User: What is the starting design, and how does it sit on its target?

Reply: It is an 81-residue helical minibinder against a DUF2203 family protein from a Chloroflexota bacterium.

Target: MRLDPHRGKTCHQRVSQSPARCCSVHPASLLLYRCAVQRLRTYTVEEANAELPRVKRIVAQIAQLSALLPELEDQARIAEYESKRDGATAEQRERYQQARDAASGAEHERLKAIVTLNGLGIQLKGALEGLIDFPSNRDGEAIELCWKLGEEKVAHWHRVGEGYAGRKRL

Starting binder: SLRALAERALSIIREALSEAESERYRNFLRVLLEIIEKILDSIEREGEDPHRELLMELVELVIPVAEARLENIREEARRRQ

Modelled complex:
Amino acid sequence: MRLDPHRGKTCHQRVSQSPARCCSVHPASLLLYRCAVQRLRTYTVEEANAELPRVKRIVAQIAQLSALLPELEDQARIAEYESKRDGATAEQRERYQQARDAASGAEHERLKAIVTLNGLGIQLKGALEGLIDFPSNRDGEAIELCWKLGEEKVAHWHRVGEGYAGRKRL
Amino acid sequence: SLRALAERALSIIREALSEAESERYRNFLRVLLEIIEKILDSIEREGEDPHRELLMELVELVIPVAEARLENIREEARRRQ
Repeated sequence: MRLDPHRGKTCHQRVSQSPARCCSVHPASLLLYRCAVQRLRTYTVEEANAELPRVKRIVAQIAQLSALLPELEDQARIAEYESKRDGATAEQRERYQQARDAASGAEHERLKAIVTLNGLGIQLKGALEGLIDFPSNRDGEAIELCWKLGEEKVAHWHRVGEGYAGRKRL
Repeated sequence: SLRALAERALSIIREALSEAESERYRNFLRVLLEIIEKILDSIEREGEDPHRELLMELVELVIPVAEARLENIREEARRRQ
């Protein structure tokens, strides 16, 4: 069980979407390499803006479902309590089933949207606010392209670790 | 079973996290880990059927993680020769 924590500084760390695409990759493993590299891939401003129409819809869905879930979960908890008392009616048990299914369905759709975003290599930073970061590079430094739901285009960046508060105009 | 599949996927992700050298790759793995853990909790309360579709989607993302780990192991073995 020997791990080399510095092996990530080789092919994987420098993989961009352009220049090193096929140089040393086995044919049968190209999809695997691309999937792992998508977690390491970066976006230019142009690439981020090209993805943004799709990404906007995903982020809006996450924000909407995230805002709705606490109420659905509260309703399911109340209905559960009422359905499990002595003397609970069939109608009360049915209301619990419906409330549980509504909360579970909303959470399922929210998680699917988050999985989709994750598969694009985009980091969700604030679900309610619709705040995301695209991994990028600027003058050889790793940075994040910052976008928030409601903004027309990707127009800001920040250093890794500085977050939204530290963002700067492109 | 669906529970057993989720537990295997978590094992793979945890091993990949222990080996990951990139913070961006670790973030990708953490999202998968957190969602699969939520599914496991929900299976205990709600049964397996409601969660099958989403877990299968997650497993599709875990397969390349497992295969990338295997390729790294094979590459290290070749380098030792």

All structures and binding changes here come from computational prediction, with no laboratory measurement.

The binder's second and third helices lie along a target helix. Binder Phe28, Val31, Ile35, Leu54 and Leu58 cover a stretch including target Leu111, Ile114, Val115 and Asn118. Nearby, binder Arg24 reaches the target's strands, and binder Lys38 pairs with target Glu107.

User: Tag the predicted binding of His51Tyr + Leu58Ile: better, worse or tie.

Reply: Better, by a wide margin. His51 had no stable contact, whereas Tyr51 rests against target His108, which also gains a hydrogen bond to the backbone of binder Pro50 as the binder resettles. Ile58 meets target Val115, as leucine did. The aromatic contact is a plausible cause, though neither mutation is isolated. This becomes the baseline.

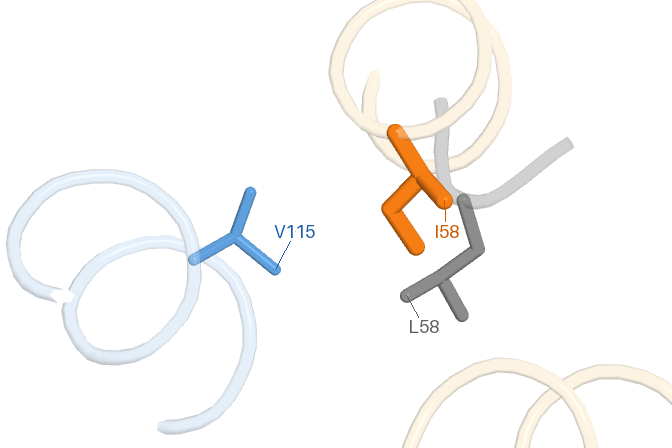
Leu58Ile beside target Val115, with the old side chain gray, the new one orange and target residues blue. Dashes in these pictures mark polar contacts in a single prediction; the text follows the consensus of the predictions, so the two can differ.

User: Does Arg24Asp + Lys38Glu reduce predicted binding?

Reply: Yes, sharply, and no reliable binding arrangement emerges. Arg24 formed a salt bridge with target Glu144 and hydrogen bonds to the backbone of target Ser136 and Ile143, while Lys38 paired with target Glu107. Both charge reversals would put acid against acid, probably replacing attraction with repulsion.

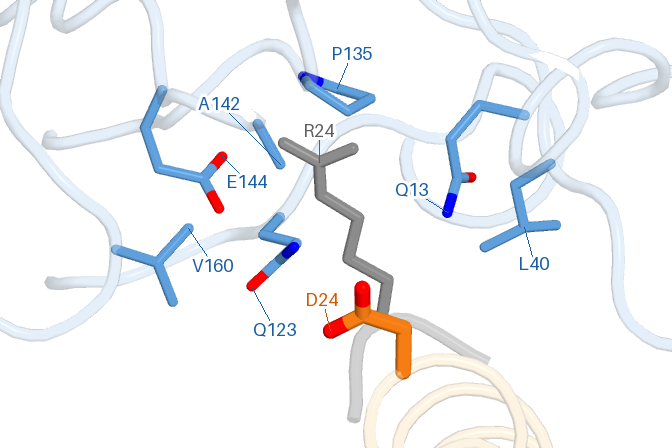
Arg24Asp overlaid on the baseline pose, near target Pro135, Ala142 and Glu144.

User: In what direction, if any, would Ala20Glu + Glu75Asn move predicted binding?

Reply: Steeply downward. Ala20, in a binder loop, only grazed target Gln38, and glutamate loses that touch. Position 75 has no stable contact either way. The binder moves, breaking salt bridges from its Arg24 to target Glu144 and its Glu53 to target Lys112. The mutated residues' own contacts explain little of this.

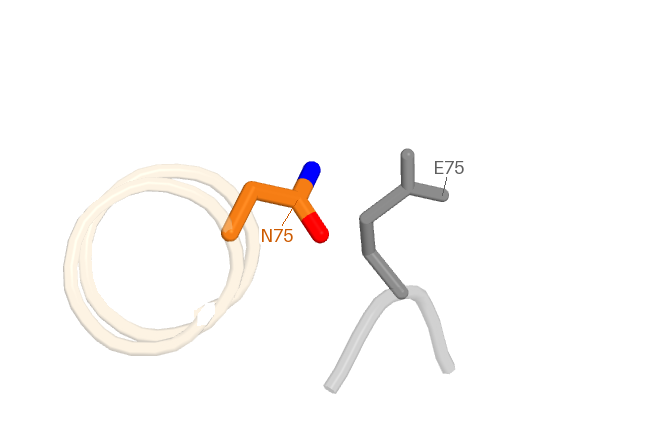
Glu75Asn, with the old binder overlaid on the new pose and no target residue close enough to draw.

User: Is Ala20Leu + Ile35Val predicted to be better, worse or a tie?

Reply: Worse. Ile35, on the second helix, touched target Leu111, Ile114 and Val115. Valine, one carbon smaller, no longer reaches Ile114, which may leave this hydrophobic patch underfilled. Leu20 also loses the brush with target Gln38, so the cost could come from either mutation.

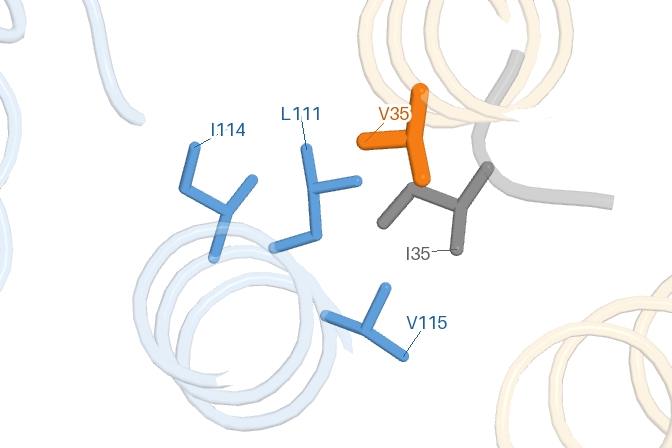
Ile35Val beside target Leu111, Ile114 and Val115.

User: Does Ala20Tyr + Ala68Phe weaken modelled binding?

Reply: Yes, greatly. Ala68, on the third helix, sat against target Ala36, but neither new ring finds a steady partner. Binder Phe28 also leaves target Leu40. Perhaps these sites cannot accommodate bulk in the baseline arrangement, although no enlargement of Ala20 is tested alone.

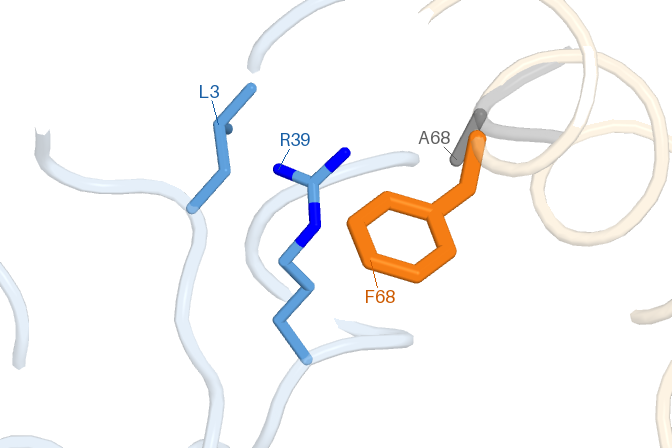
Ala68Phe near target Leu3 and Arg39, with the old binder overlaid on the new pose.

User: Which way, if any, would Glu21Ser + Arg24Lys move predicted binding?

Reply: Downward. Lys24 keeps the positive charge and the contact with target Pro135, but loses arginine's salt bridge and hydrogen bonds. That suggests the site needs the broad guanidinium group, which can engage several acceptors at once. Ser21 may contribute too, since it lacks Glu21's backbone hydrogen bond with target Gln38.

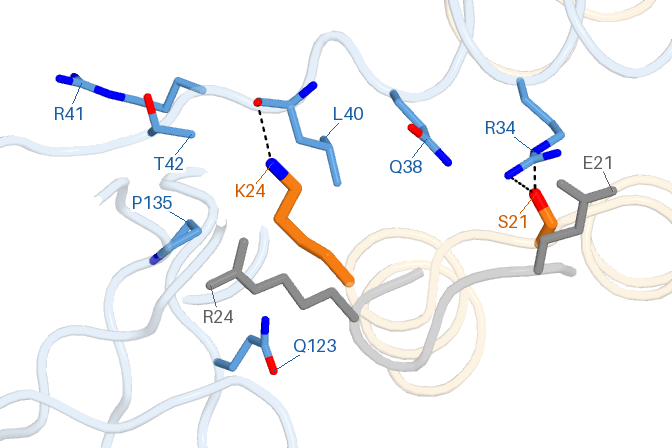
Arg24Lys and Glu21Ser, with target residues including Arg34, Gln38 and Pro135.

User: How would you tag the prediction for Glu67Arg + Asn72Gly?

Reply: Better. Neither original residue had a stable contact, nor does Arg67, and Gly72 just skims target Leu30 and Tyr33. The gains appear nearby: binder Glu71 hydrogen-bonds to Tyr33, and both it and binder Glu75 lie against that residue. Removing a side chain may let the third helix approach more closely, though the charge change could also matter. Both mutations join the baseline.

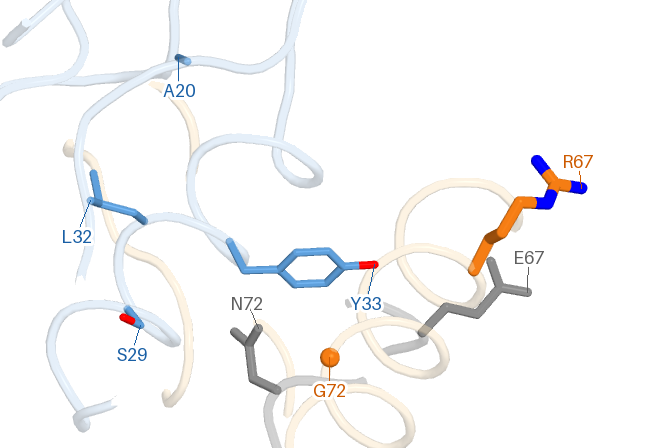
Asn72Gly and Glu67Arg near target Ser29, Leu32 and Tyr33.

User: Does Leu54Ala + Gly72Gln lower the expected binding?

Reply: Yes, drastically, leaving no trustworthy model of the complex. Leu54, on the third helix, nestled among target Leu111, Lys112 and Val115, a space alanine is probably too short to fill. Glutamine also restores bulk where Gly72 approached target Tyr33, so either could contribute.

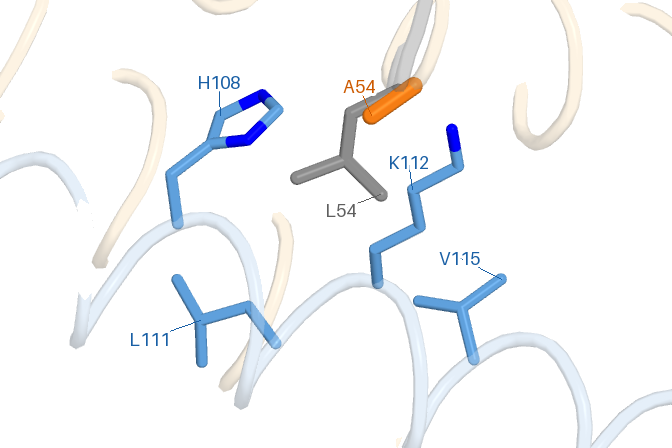
Leu54Ala overlaid on the baseline pose, beside target His108, Leu111, Lys112 and Val115.

User: Where would Phe28Ser + Val65Leu take predicted binding?

Reply: Down. Phe28 lay against target Leu40 and Asn118. Serine hydrogen-bonds to Asn118 but gives up the ring's packing. Leu65 reaches target Val37, where valine had no stable contact, yet binder Tyr25 leaves target Leu40. The lost cover over that leucine plausibly outweighs the new contact.

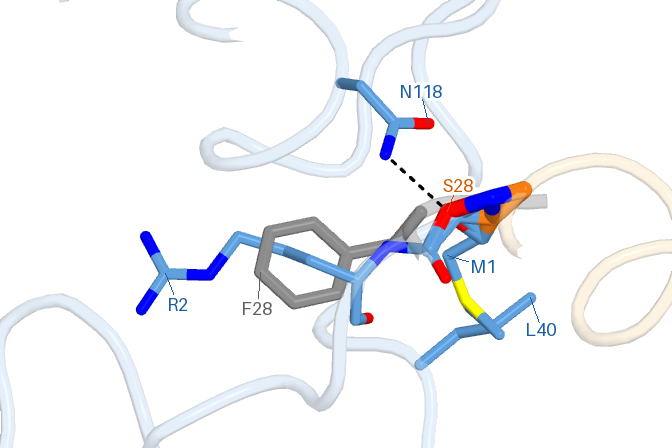
Phe28Ser with target residues including Leu40 and Asn118.

User: Better, worse or tie for Val31Thr + Leu54Ala, as modelled?

Reply: Much worse, with no dependable placement of the binder. Val31 rested against target Asn118, and threonine has a similar shape but adds a polar hydroxyl. Leu54Ala again removes the side chain spanning target Leu111 and Val115. Its recurrence in variants this poor points to Leu54 as an anchor, without clearing the accompanying mutations.

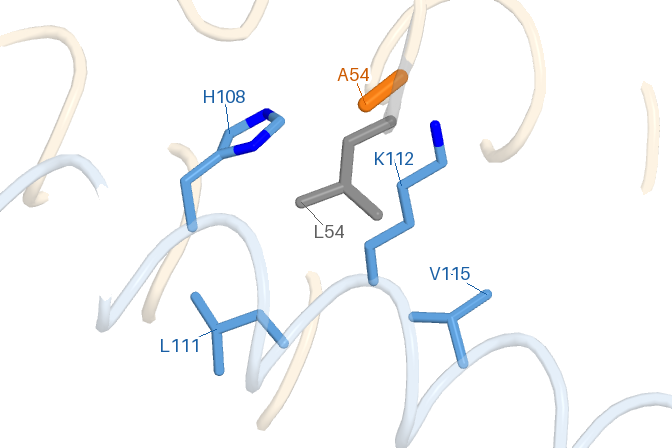
Leu54Ala overlaid on the baseline pose, facing target Leu111, Lys112 and Val115.

User: Does Ile58Leu + Gly72Gln reduce predicted binding?

Reply: Yes, it does. Leu58 keeps the contact with target Val115. Gln72 exchanges glycine's light touch on target Leu30 and Tyr33 for a hydrogen bond to target Gln38, and the repositioned binder loses salt bridges to target Arg34 and Lys112. The drop is milder than with Leu54Ala + Gly72Gln, further suggesting that Leu54 matters.

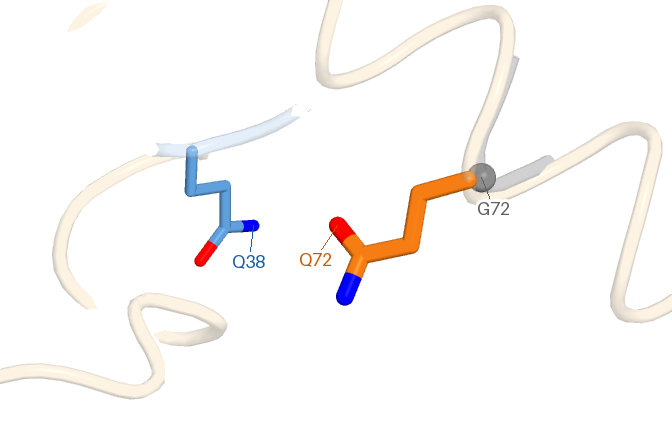
Gly72Gln near target Gln38, with the old binder overlaid on the new pose.

User: In what direction, if any, would Ser22Trp + Glu46Asn shift modelled binding?

Reply: Far downward. Ser22 had no stable partner. Trp22 reaches target Tyr33, but the neighbouring binder Glu19 and Glu21 lose their backbone hydrogen bonds with target Gln38, so the large ring may displace the loop. Meanwhile, Asn46 only brushes target Arg100 and Ser104, where Glu46 hydrogen-bonded to Ser104.

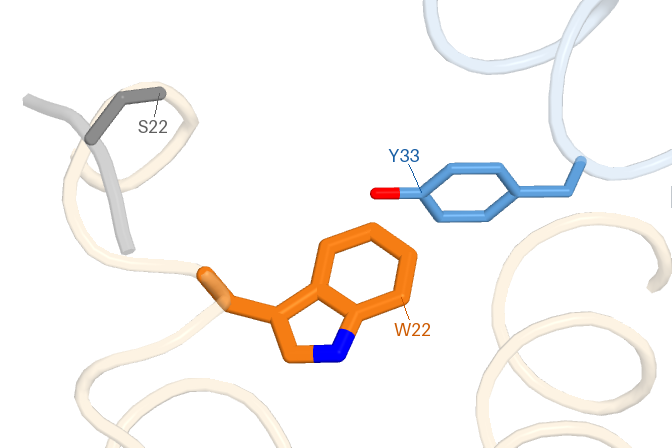
Ser22Trp beside target Tyr33, with the old binder overlaid on the new pose.

User: What tag does the prediction give Glu23Lys + Phe28Tyr?

Reply: Worse. Tyr28 retains phenylalanine's contacts with target Leu40 and Asn118, and Lys23 touches target Val160, where glutamate had no steady contact. However, the binder shifts, and its Glu19, Glu21 and Tyr25 lose interactions with target Gln38, Arg34 and Leu40, respectively. The contacts do not reveal whether the hydroxyl or the charge reversal is responsible.

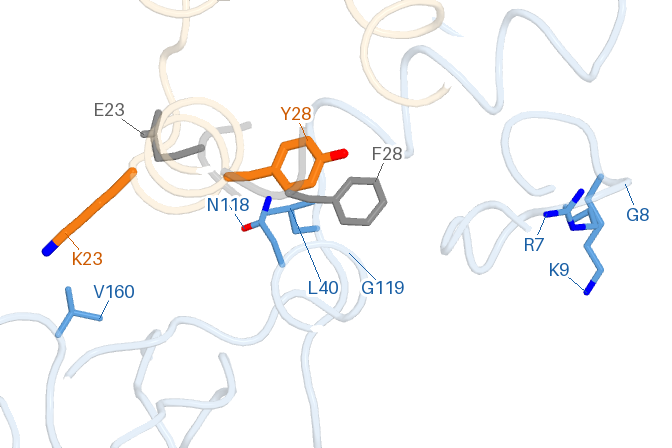
Phe28Tyr and Glu23Lys, with target residues including Leu40, Asn118 and Val160.

User: Is Ser22Asp + Val31Phe expected to weaken binding?

Reply: Yes, severely. Position 22 stays without a stable contact. Phe31 extends beyond valine's partner, target Asn118, to target Ile114 and Val115, but the binder's loop region loses its hold on target Arg34 and Gln38. The ring may wedge the binder out of place, or aspartate may disturb the loop.

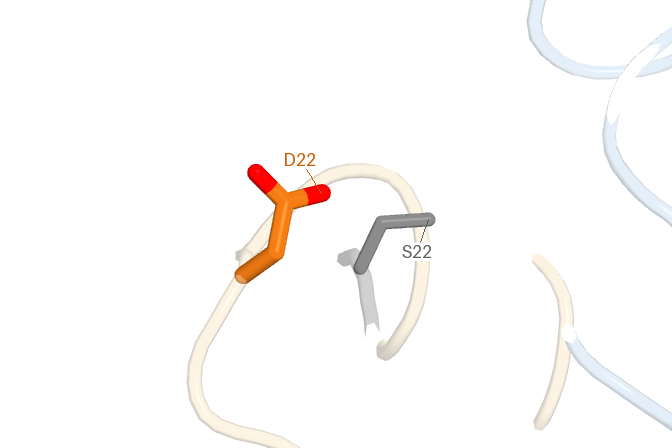
Ser22Asp, with the old binder overlaid on the new pose and no target residue near enough to show.

User: Which way would Glu21Gln + Arg26Tyr move predicted binding, if at all?

Reply: Neither way; it stays about level, and the baseline stands. Gln21 loses the salt bridge to target Arg34 and contacts with target Leu31 and Cys35. It still lies against Arg34 and keeps the backbone hydrogen bond with target Gln38, suggesting that the charge is dispensable. Position 26 has no steady contact before or after.

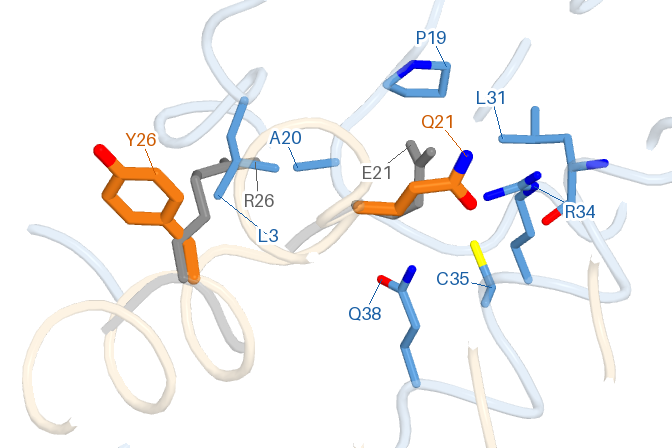
Glu21Gln and Arg26Tyr, with target residues including Leu31, Arg34, Cys35 and Gln38.

User: Tag the predicted result for Tyr25Leu + Arg26Tyr.

Reply: Worse. Tyr25, early in the second helix, touched target Gln38 and Leu40. Leucine keeps only Leu40, and the backbone hydrogen bonds from binder Glu19 and Glu21 to Gln38 disappear. Since Arg26Tyr was tolerated alongside Glu21Gln, losing Tyr25 is the likelier cause; its ring may help seat the loop.

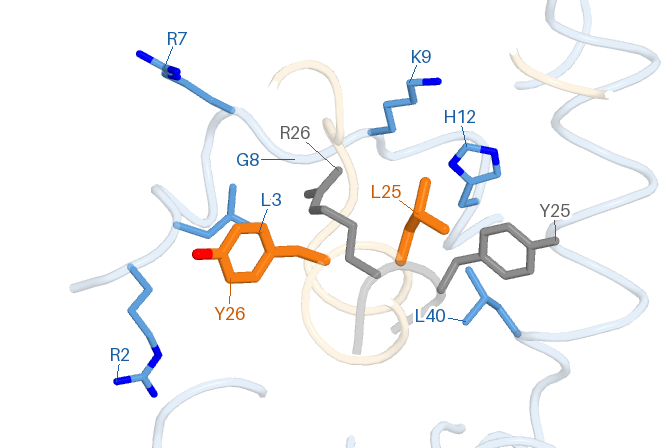
Tyr25Leu and Arg26Tyr, with target residues including Arg2, Leu3 and Leu40.

User: Which design comes out best overall?

Reply: The one carrying His51Tyr + Leu58Ile + Glu67Arg + Asn72Gly. It is predicted to bind far better than the start, with a confidently modelled interface.

Final binder: SLRALAERALSIIREALSEAESERYRNFLRVLLEIIEKILDSIEREGEDPYRELLMEIVELVIPVARARLEGIREEARRRQ

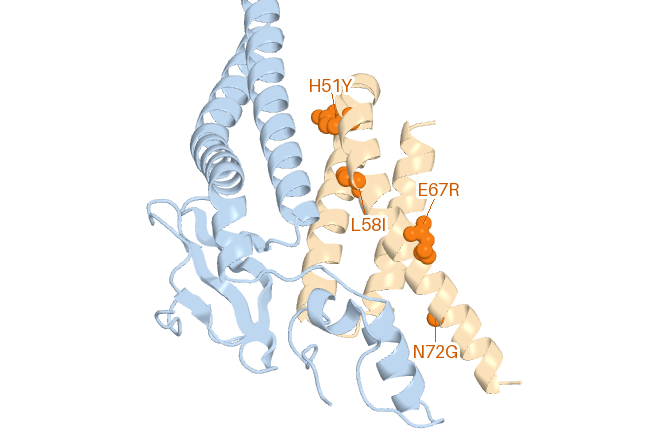
The final complex, with the target pale blue, the binder pale orange and side chains that differ from the start as orange spheres.

User: What does this target want from a binder?

Reply: The predictions favor well-fitted hydrophobic side chains around target Leu111, Ile114, Val115 and Asn118: binder Leu54, Ile35, Ile58 and a compact Val31. They favor aromatic rings at binder Tyr25 and Phe28 over target Leu40, and at Tyr51 against target His108.

Around that core, they favor binder Arg24 toward target Glu144 and the nearby backbone, Lys38 toward target Glu107, and loop backbone hydrogen bonds with target Gln38. Small residues appear to suit binder positions 20, 68 and 72, with Gly72 possibly letting the third helix reach target Tyr33.

The predictions argue against shrinking the hydrophobic anchors, facing target acids with acids, or adding bulk that displaces the loop. Because the mutations come in pairs, each single-position preference remains an inference.